# Designing a Minibinder Against a DUF2505 Domain: Grease, Charge and a Lone Arginine

An arginine stands on an otherwise mostly greasy stretch of helix, and any binder that settles here has to deal with it. The target is a DUF2505 domain-containing protein from Gammaproteobacteria, and the sequence used may be one domain of it. Every structure and every binding effect below is computed, by modelling the interfaces and scoring them; nothing has been measured.

Target sequence: MSIEYKFRANIDQVFALLTDAEYLVDRCLELGELSADCTVEDDNDEIVITLSREVERNLPSFLARLFDSRQKIEMIERWKDKGNIRHGSYVLKVEGQPIVLEAEMHLKADGNDSCTYTISHSAKAQMPLIGRRVESFIVSQTESGARAELDHLAAALA

Starting binder: DEDLDEEMEEILEDFIDDVEEVLSEARSSSSSSSSRAEIEEKLLDALDDFMQRVAAVAERSGGGGAGFFDFLFFDVFLFFNRAVPQVFRQ

Here is the predicted structure of the unmutated complex.
Amino acid sequence: MSIEYKFRANIDQVFALLTDAEYLVDRCLELGELSADCTVEDDNDEIVITLSREVERNLPSFLARLFDSRQKIEMIERWKDKGNIRHGSYVLKVEGQPIVLEAEMHLKADGNDSCTYTISHSAKAQMPLIGRRVESFIVSQTESGARAELDHLAAALA
Amino acid sequence: DEDLDEEMEEILEDFIDDVEEVLSEARSSSSSSSSRAEIEEKLLDALDDFMQRVAAVAERSGGGGAGFFDFLFFDVFLFFNRAVPQVFRQ
Repeated sequence: MSIEYKFRANIDQVFALLTDAEYLVDRCLELGELSADCTVEDDNDEIVITLSREVERNLPSFLARLFDSRQKIEMIERWKDKGNIRHGSYVLKVEGQPIVLEAEMHLKADGNDSCTYTISHSAKAQMPLIGRRVESFIVSQTESGARAELDHLAAALA
Repeated sequence: DEDLDEEMEEILEDFIDDVEEVLSEARSSSSSSSSRAEIEEKLLDALDDFMQRVAAVAERSGGGGAGFFDFLFFDVFLFFNRAVPQVFRQ
């Protein structure tokens, strides 16, 4: 499943926020997450982003007896290239769950004042019997969250 | 959001009830080898129904969840994954 998002901003402006540790933490908190910690570093012509975050969930009472309402999430994101087409990917792990979310991304300039971001997700679930269904479901549920984050970035540039 | 939380809670409770009903049936008929394939099919049907109902809620709420992910689903899947193997180890 692939999501396409058009920014009315220069690719360098968009990329600067996408790779800014302070912005990424601020976005997490502004979207309602409990905490976030981010580092961004160059690693042999790659930008490597490590983002650790914690969210609060409103669990119904029967799940609250079995599971903690707080969930930790770890992501490593990598970006290559600095020209008119930039390639990214990430791996996101949900702590305590046998689930990994992966993504592939492109950021492409559409001239000097706009660019297009694309992202496609895949999931890996190490669950007997239900793994394929879980993987498909998780991917189907990624669009709204991804758009909310991209909307936030677009607003930050306006 | 309170209305969405209530609908999601109902969907989750229905799913858990369906799974528990199937697992209870499996314990009662523990003698039949053909019942394993039938039990697995019923569990998958319950899961499919759950996922379809959740997806419908998400679509109606216009891209609905707060934040990047609705992480509630992971606990439901983990509950399912823990409960099912116990039946087949009896």

The arginine is R133 of the target. Around it lie I130, V134, F137 and I138 on the same helix. Next door are strands carrying V94, I99 and L101, and a second patch formed by P60, F62, L63, L66 and F67.

The binder is a 90-residue, three-helix minibinder. Its helix 1 faces the F62 patch, helix 2 runs beside R133, and helix 3 lies across the strands and F137. Each design below is compared with the baseline, meaning the best design so far. A design replaces the baseline only if it is predicted to bind better.

## 1. E to F at position 9, E to Q at position 20, F to Y at position 71

If we introduce these three mutations together, what we will see is tighter predicted binding, by a plain margin, and the design becomes the baseline. On helix 1, E9 had no steady partner, while F9 packs against the target's P60 and L63. Q20, like E20, finds none. On helix 3, F71 sat against V55, R57 and I73; Y71 hydrogen-bonds to R53 and packs on I73 and V94. The whole pose also shifts, so the gain can't be assigned to any one change. More greasy contact from F9 may contribute.

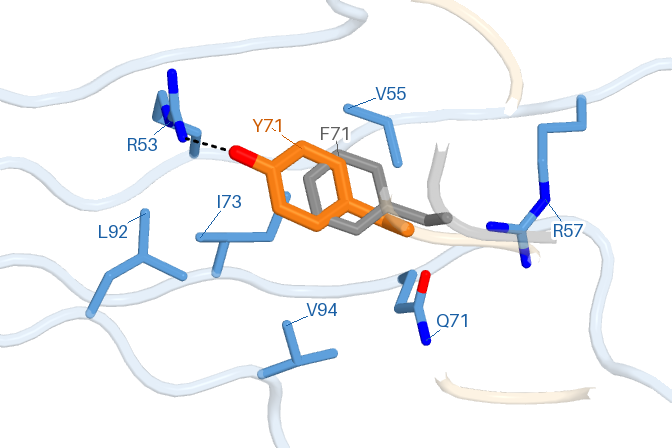
F to Y at position 71, with the old side chain in gray, the new one in orange and target residues including R53, I73 and V94 in blue. Here and below, any dashes link polar atoms that lie close in one sampled model; a bond that most other predictions lack is treated as absent in the text.

## 2. F to L at position 77

Introducing F to L at position 77 into the binder lowers its predicted affinity for the target, and by a lot. The baseline stays. F77, on helix 3, nestles among the target's M127, V134, F137 and I138. With leucine, the model no longer settles on an interface it trusts, so there are no new contacts to read. Leucine is greasy too, but it is smaller and has no aromatic ring, which is probably what this pocket misses.

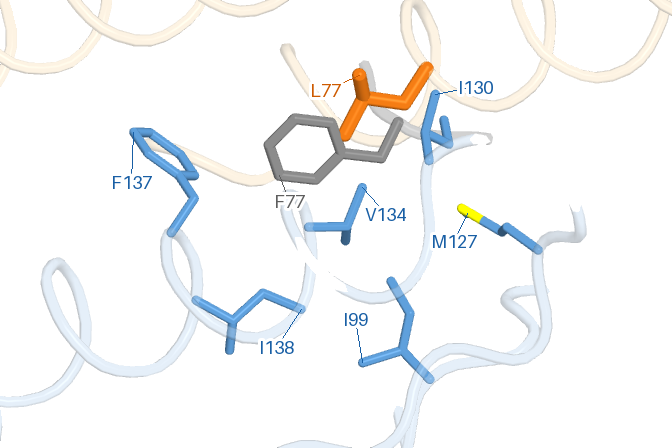
F to L at position 77, shown with the target's M127, V134, F137 and I138.

## 3. E to F at position 13

With E to F at position 13, predicted binding weakens sharply, and the baseline is kept. E13 sits on helix 1 against the target's F62. Swapping in a phenylalanine beside another phenylalanine looks reasonable on paper, yet the modelled complex loses its definition. The old contact alone doesn't explain why.

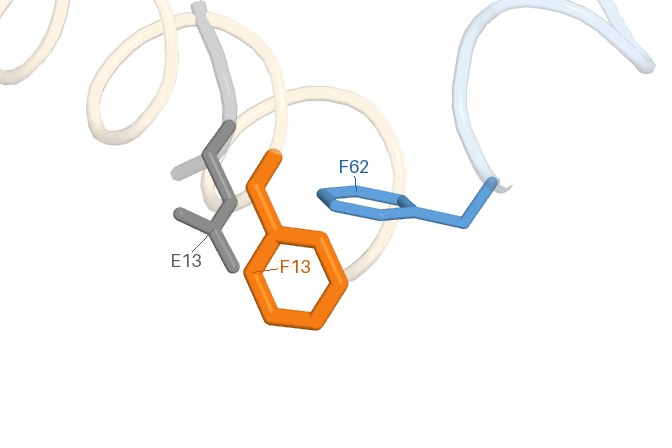
E to F at position 13, beside the target's F62.

## 4. F to I at position 77

Put simply, F to I at position 77 is predicted to make this binder stick to the target much less tightly. The baseline doesn't change. The starting point is again F77 among M127, V134, F137 and I138, and isoleucine leaves no dependable interface in its place. Like leucine, it is greasy but lacks the ring, so the same inference holds: greasiness alone doesn't seem to be enough here.

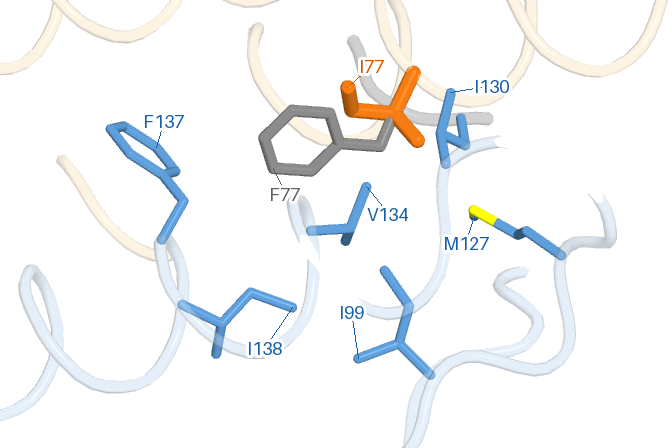
F to I at position 77, with the target's M127, V134, F137 and I138.

## 5. D to S at position 75

For the binder carrying D to S at position 75, the association with the target is predicted to be strongly disfavored relative to the baseline, which stays in place. D75 is a busy residue on helix 3: it forms a salt bridge with the target's R57, hydrogen-bonds to Q71 and Q97, and packs on F67. With serine, the model offers no reliable pose. Serine is polar but uncharged, so it can't keep the salt bridge, a likely part of the loss.

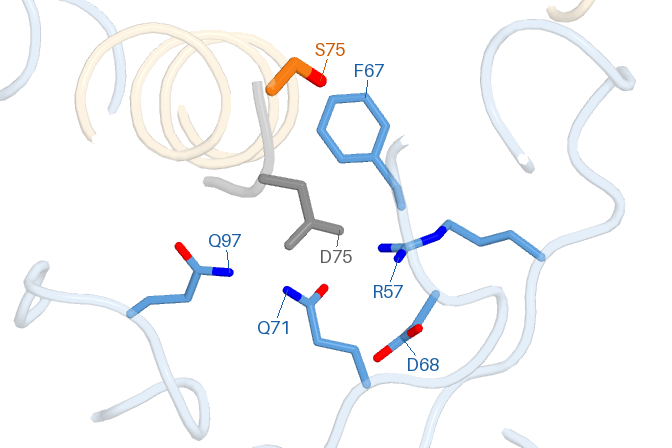
D to S at position 75, laid onto the earlier design's pose, with the target's R57, F67, Q71 and Q97.

## 6. F to E at position 77

With F to E at position 77 in place, binding to the target is predicted to be far weaker than for the baseline, so the baseline carries on. Glutamate brings a negative charge to a spot where F77 was touching M127, V134, F137 and I138, and the predicted interface falls apart. The ring is gone, as with leucine and isoleucine, and a charge is a poor match for such greasy neighbors.

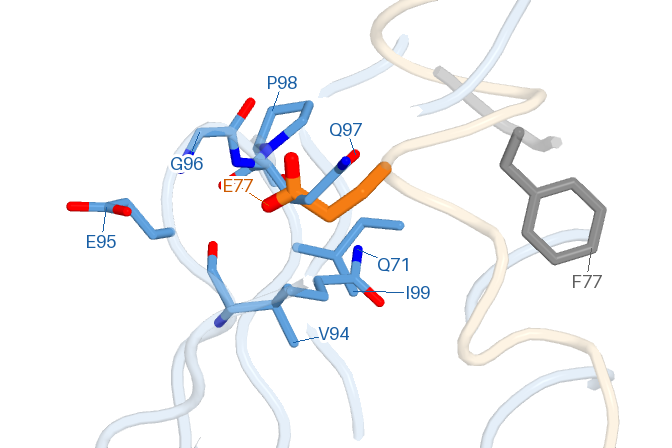
F to E at position 77, laid onto the earlier design's pose, with nearby target residues including V94, Q97 and I99.

## 7. F to M at position 77

If we introduce F to M at position 77, what we will see is much looser predicted binding, and the baseline holds its place. Methionine is long, flexible and greasy, so it might seem a fair stand-in for F77 against M127, V134, F137 and I138. Even so, the model can't place the complex with confidence. The flat aromatic ring is the feature that this substitute also lacks, which again points to the ring as what matters.

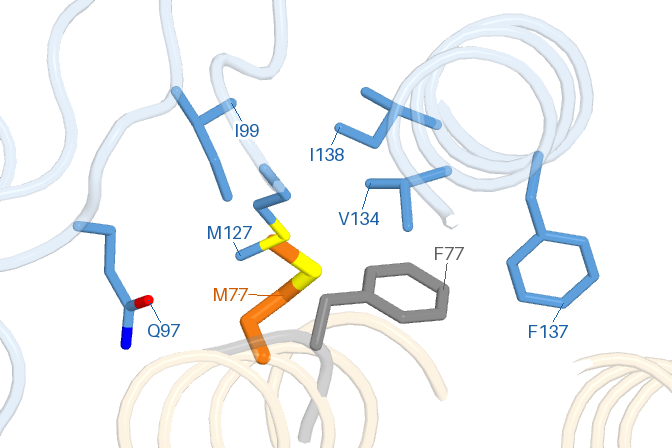
F to M at position 77, with the target's I99, M127, V134, F137 and I138.

## 8. D to Y at position 75

Introducing D to Y at position 75 into the binder lowers its predicted affinity for the target by a wide margin. The baseline is unchanged. D75 had its salt bridge with R57, its hydrogen bonds to Q71 and Q97, and its packing on F67. Tyrosine could in principle hydrogen-bond and pack, but no trustworthy interface emerges. Like serine, it has no negative charge to offer R57, so that loss is a reasonable explanation for both.

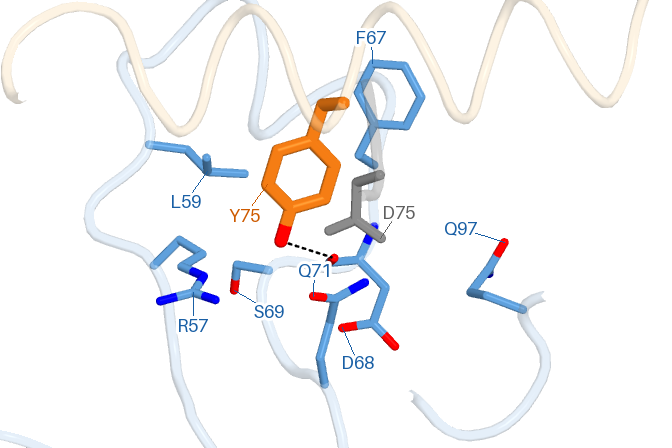
D to Y at position 75, with the target's R57, F67, Q71 and Q97.

## 9. M to R at position 51

With M to R at position 51, predicted binding weakens greatly, and the baseline remains. M51 lies on helix 2, packed against the target's R133 and F137. The arginine version yields no interface the model stands behind. A plausible reason is charge: the mutation sets a second positive side chain next to R133, and like charges repel.

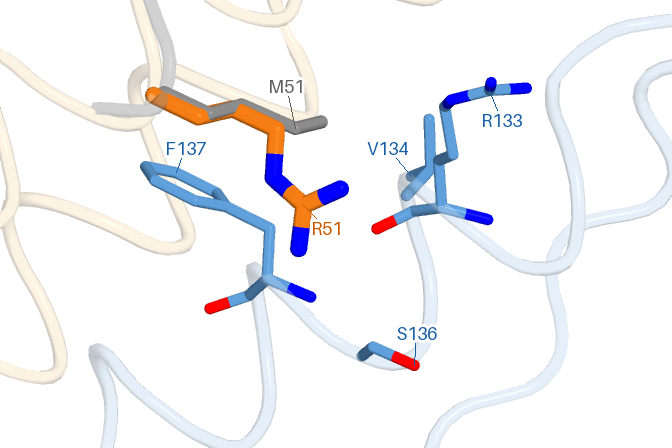
M to R at position 51, laid onto the earlier design's pose, with the target's R133, V134 and F137.

## 10. E to W at position 13, I to V at position 16, G to S at position 64

Put simply, this trio of mutations is predicted to make the binder stick to the target far less tightly, and the baseline stays. On helix 1, E13 packed on F62 and I16 on L66 and F67; G64, in a loop, made only slight contact with S144. None of the three replacements has a contact that can be relied on. Valine is smaller than isoleucine, which might cost some packing, but with three changes made at once the blame can't be divided.

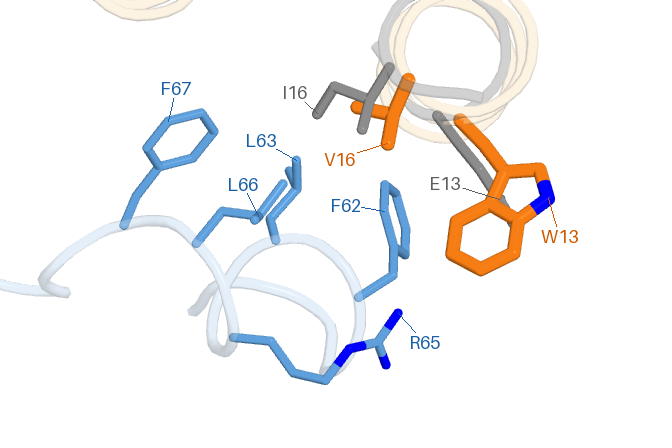
E to W at position 13 and I to V at position 16, laid onto the earlier design's pose, with the target's F62, L63, L66 and F67.

## 11. E to R at position 13, D to N at position 48, F to M at position 73

For the binder carrying these three mutations, the association with the target is predicted to be heavily disfavored relative to the baseline, which is kept. E13 touched F62, D48 on helix 2 held a salt bridge with R133, and F73 on helix 3 packed on F137 and Q141. The modelled interface does not hold together afterwards. Asparagine is uncharged and can't maintain the salt bridge, a possible factor, though nothing here separates the three effects.

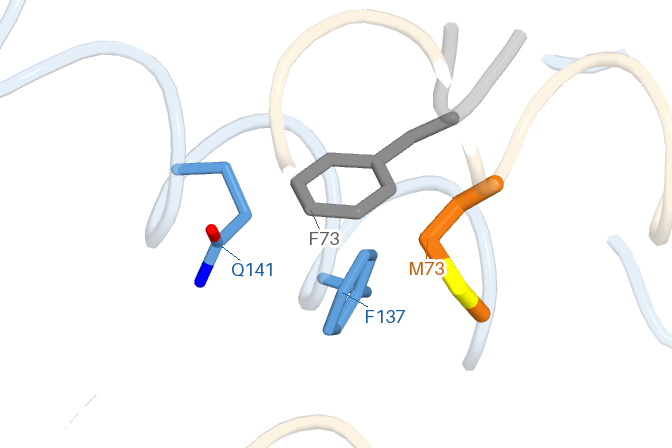
F to M at position 73, with the target's F137 and Q141.

## 12. D to F at position 70

With D to F at position 70 in place, binding to the target is predicted to be much stronger than for the baseline, and this design takes over. D70, on helix 3, only grazed Q141, T142, S144 and G145. F70 packs firmly on L101, I138, Q141 and T142. Trading a charge for a large greasy ring beside L101 and I138 likely accounts for much of the gain. Helix 1 also readjusts: F9 moves from L63 to N58, and E13 now rests on P60 instead of F62.

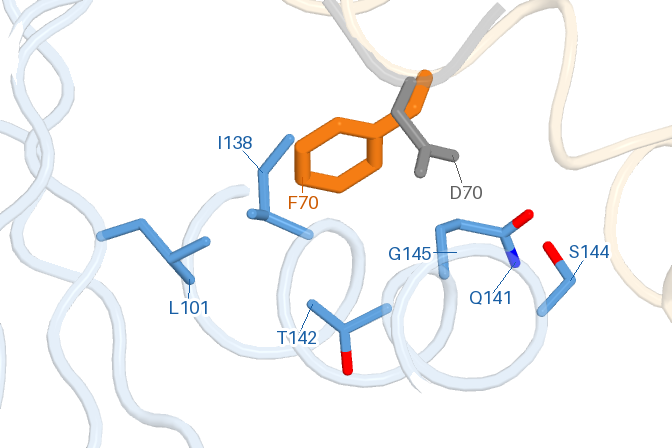
D to F at position 70, with the target's L101, I138, Q141 and T142.

## 13. F to I at position 74

If we introduce F to I at position 74, what we will see is looser predicted binding, by a plain margin, and the baseline stays. F74, on helix 3, reached V94, Q97, I99 and I138. I74 keeps only Q97 and I99. Isoleucine is greasy but smaller, which fits the lost contacts with V94 and I138. On helix 1, F9 returns to L63 and E13 to F62, but these shifts don't make up the difference.

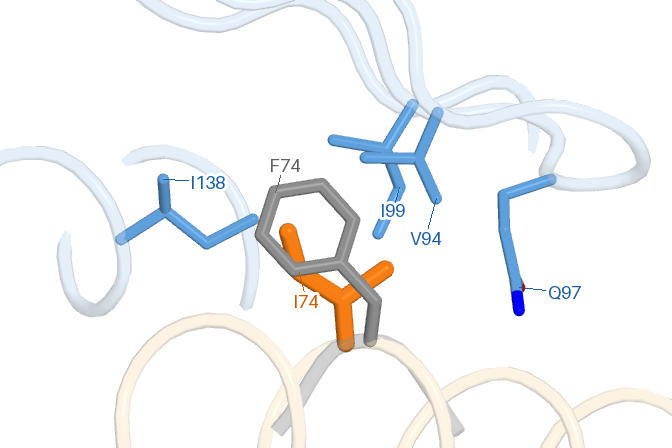
F to I at position 74, with the target's V94, Q97, I99 and I138.

## 14. F to H at position 74

Introducing F to H at position 74 into the binder lowers its predicted affinity for the target, this time by a large margin. The baseline carries on. Histidine keeps an aromatic ring, but a smaller and more polar one, and the model finds no convincing pose to replace the packing on V94, Q97, I99 and I138. Polarity against V94, I99 and I138 is the likely problem.

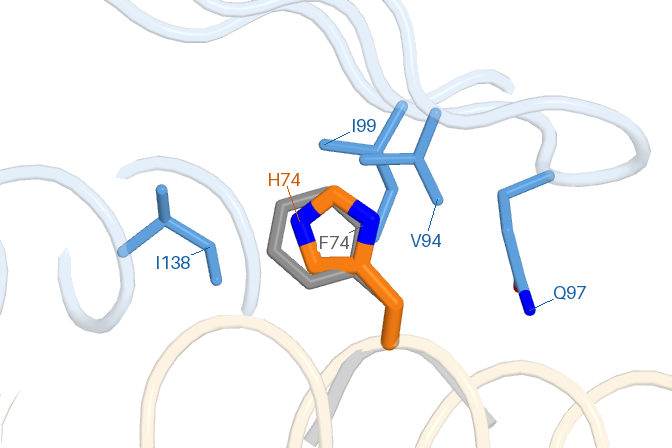
F to H at position 74, with the target's V94, Q97, I99 and I138.

## 15. E to R at position 13

With E to R at position 13, predicted binding improves plainly, and the design becomes the new baseline. E13 had been resting on P60; R13 packs on F62. Its neighbors regroup as well, with F9 now on F62 and L63 and L12 on F62, while Q20 lets go of F62. Arginine often pairs well with aromatic rings, which may help here. The same mutation appeared earlier in a losing trio, but alongside two others and before F70 was in place.

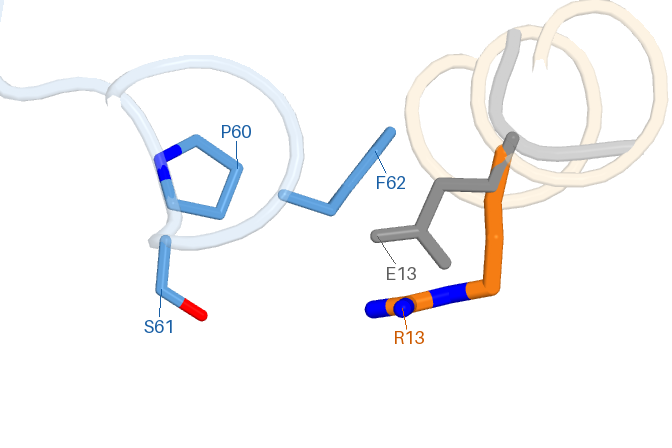
E to R at position 13, with the target's P60 and F62.

## 16. A to R at position 58

Put simply, A to R at position 58 is predicted to make this binder stick to the target about as well as before, so the baseline is not replaced. A58, on helix 2, barely met Q141. The side chain of R58 hydrogen-bonds to Q141, including its backbone, and to S144. Meanwhile, the backbone hydrogen bond from G65 to S144 disappears, and F73 drops its packing on Q141. Gains and losses may simply cancel.

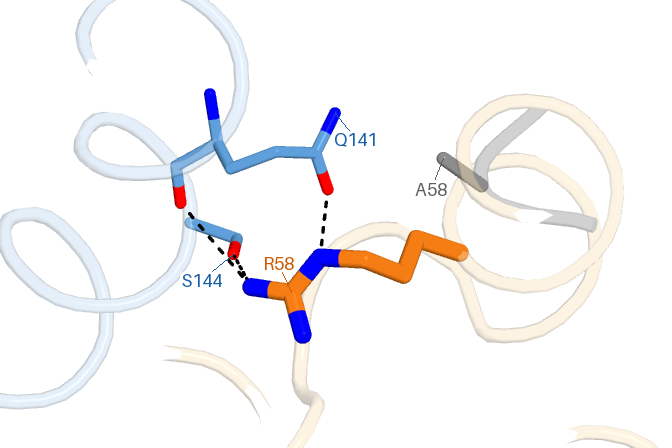
A to R at position 58, with the target's Q141 and S144.

## The best design, and what this target wants

The best predicted design is the one that gained R13, which also carries F9, Q20, F70 and Y71. Its predicted binding is far stronger than the starting binder's.

Final binder: DEDLDEEMFEILRDFIDDVQEVLSEARSSSSSSSSRAEIEEKLLDALDDFMQRVAAVAERSGGGGAGFFFYLFFDVFLFFNRAVPQVFRQ

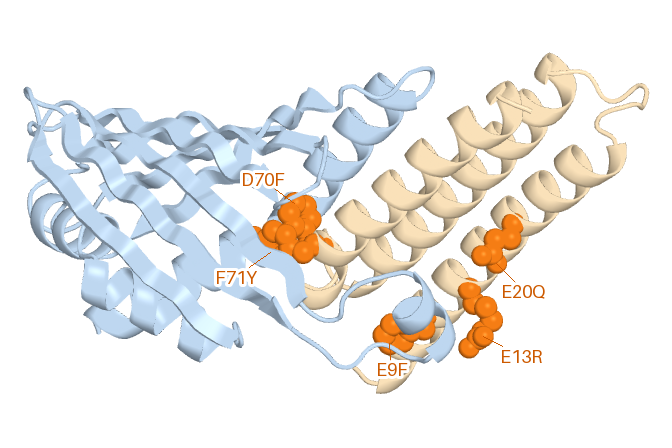
The whole final complex, target in pale blue and binder in pale orange, with the side chains that differ from the start as orange spheres.

The predictions favor a binder whose helix 3 carries the core of the interface. Position 77 wants phenylalanine: leucine, isoleucine, methionine and glutamate all fail badly in its place among M127, V134, F137 and I138. Position 74 also favors phenylalanine, since a smaller greasy residue costs something and a polar ring costs much more. Position 70 rewards a large greasy side chain over aspartate, next to L101 and I138.

Charge matters at chosen points. Position 75 favors aspartate over serine or tyrosine. In the final model it hydrogen-bonds to Q71 and Q97, though the salt bridge with R57 is no longer seen, so the charge explanation stays tentative. Near R133, avoid adding positive charge at position 51. D48 forms a salt bridge with R133 in the final model, and keeping it seems sensible, but its replacement was only tried in company.

On helix 1, position 13 favors arginine over glutamate in the later baseline, while phenylalanine did poorly in an earlier one. F9 offers useful-looking contact with P60, F62 and L63, but it arrived together with Q20 and Y71, so its own share is unknown. Position 58 appears tolerant: extra hydrogen bonds there bring no predicted gain when others are lost.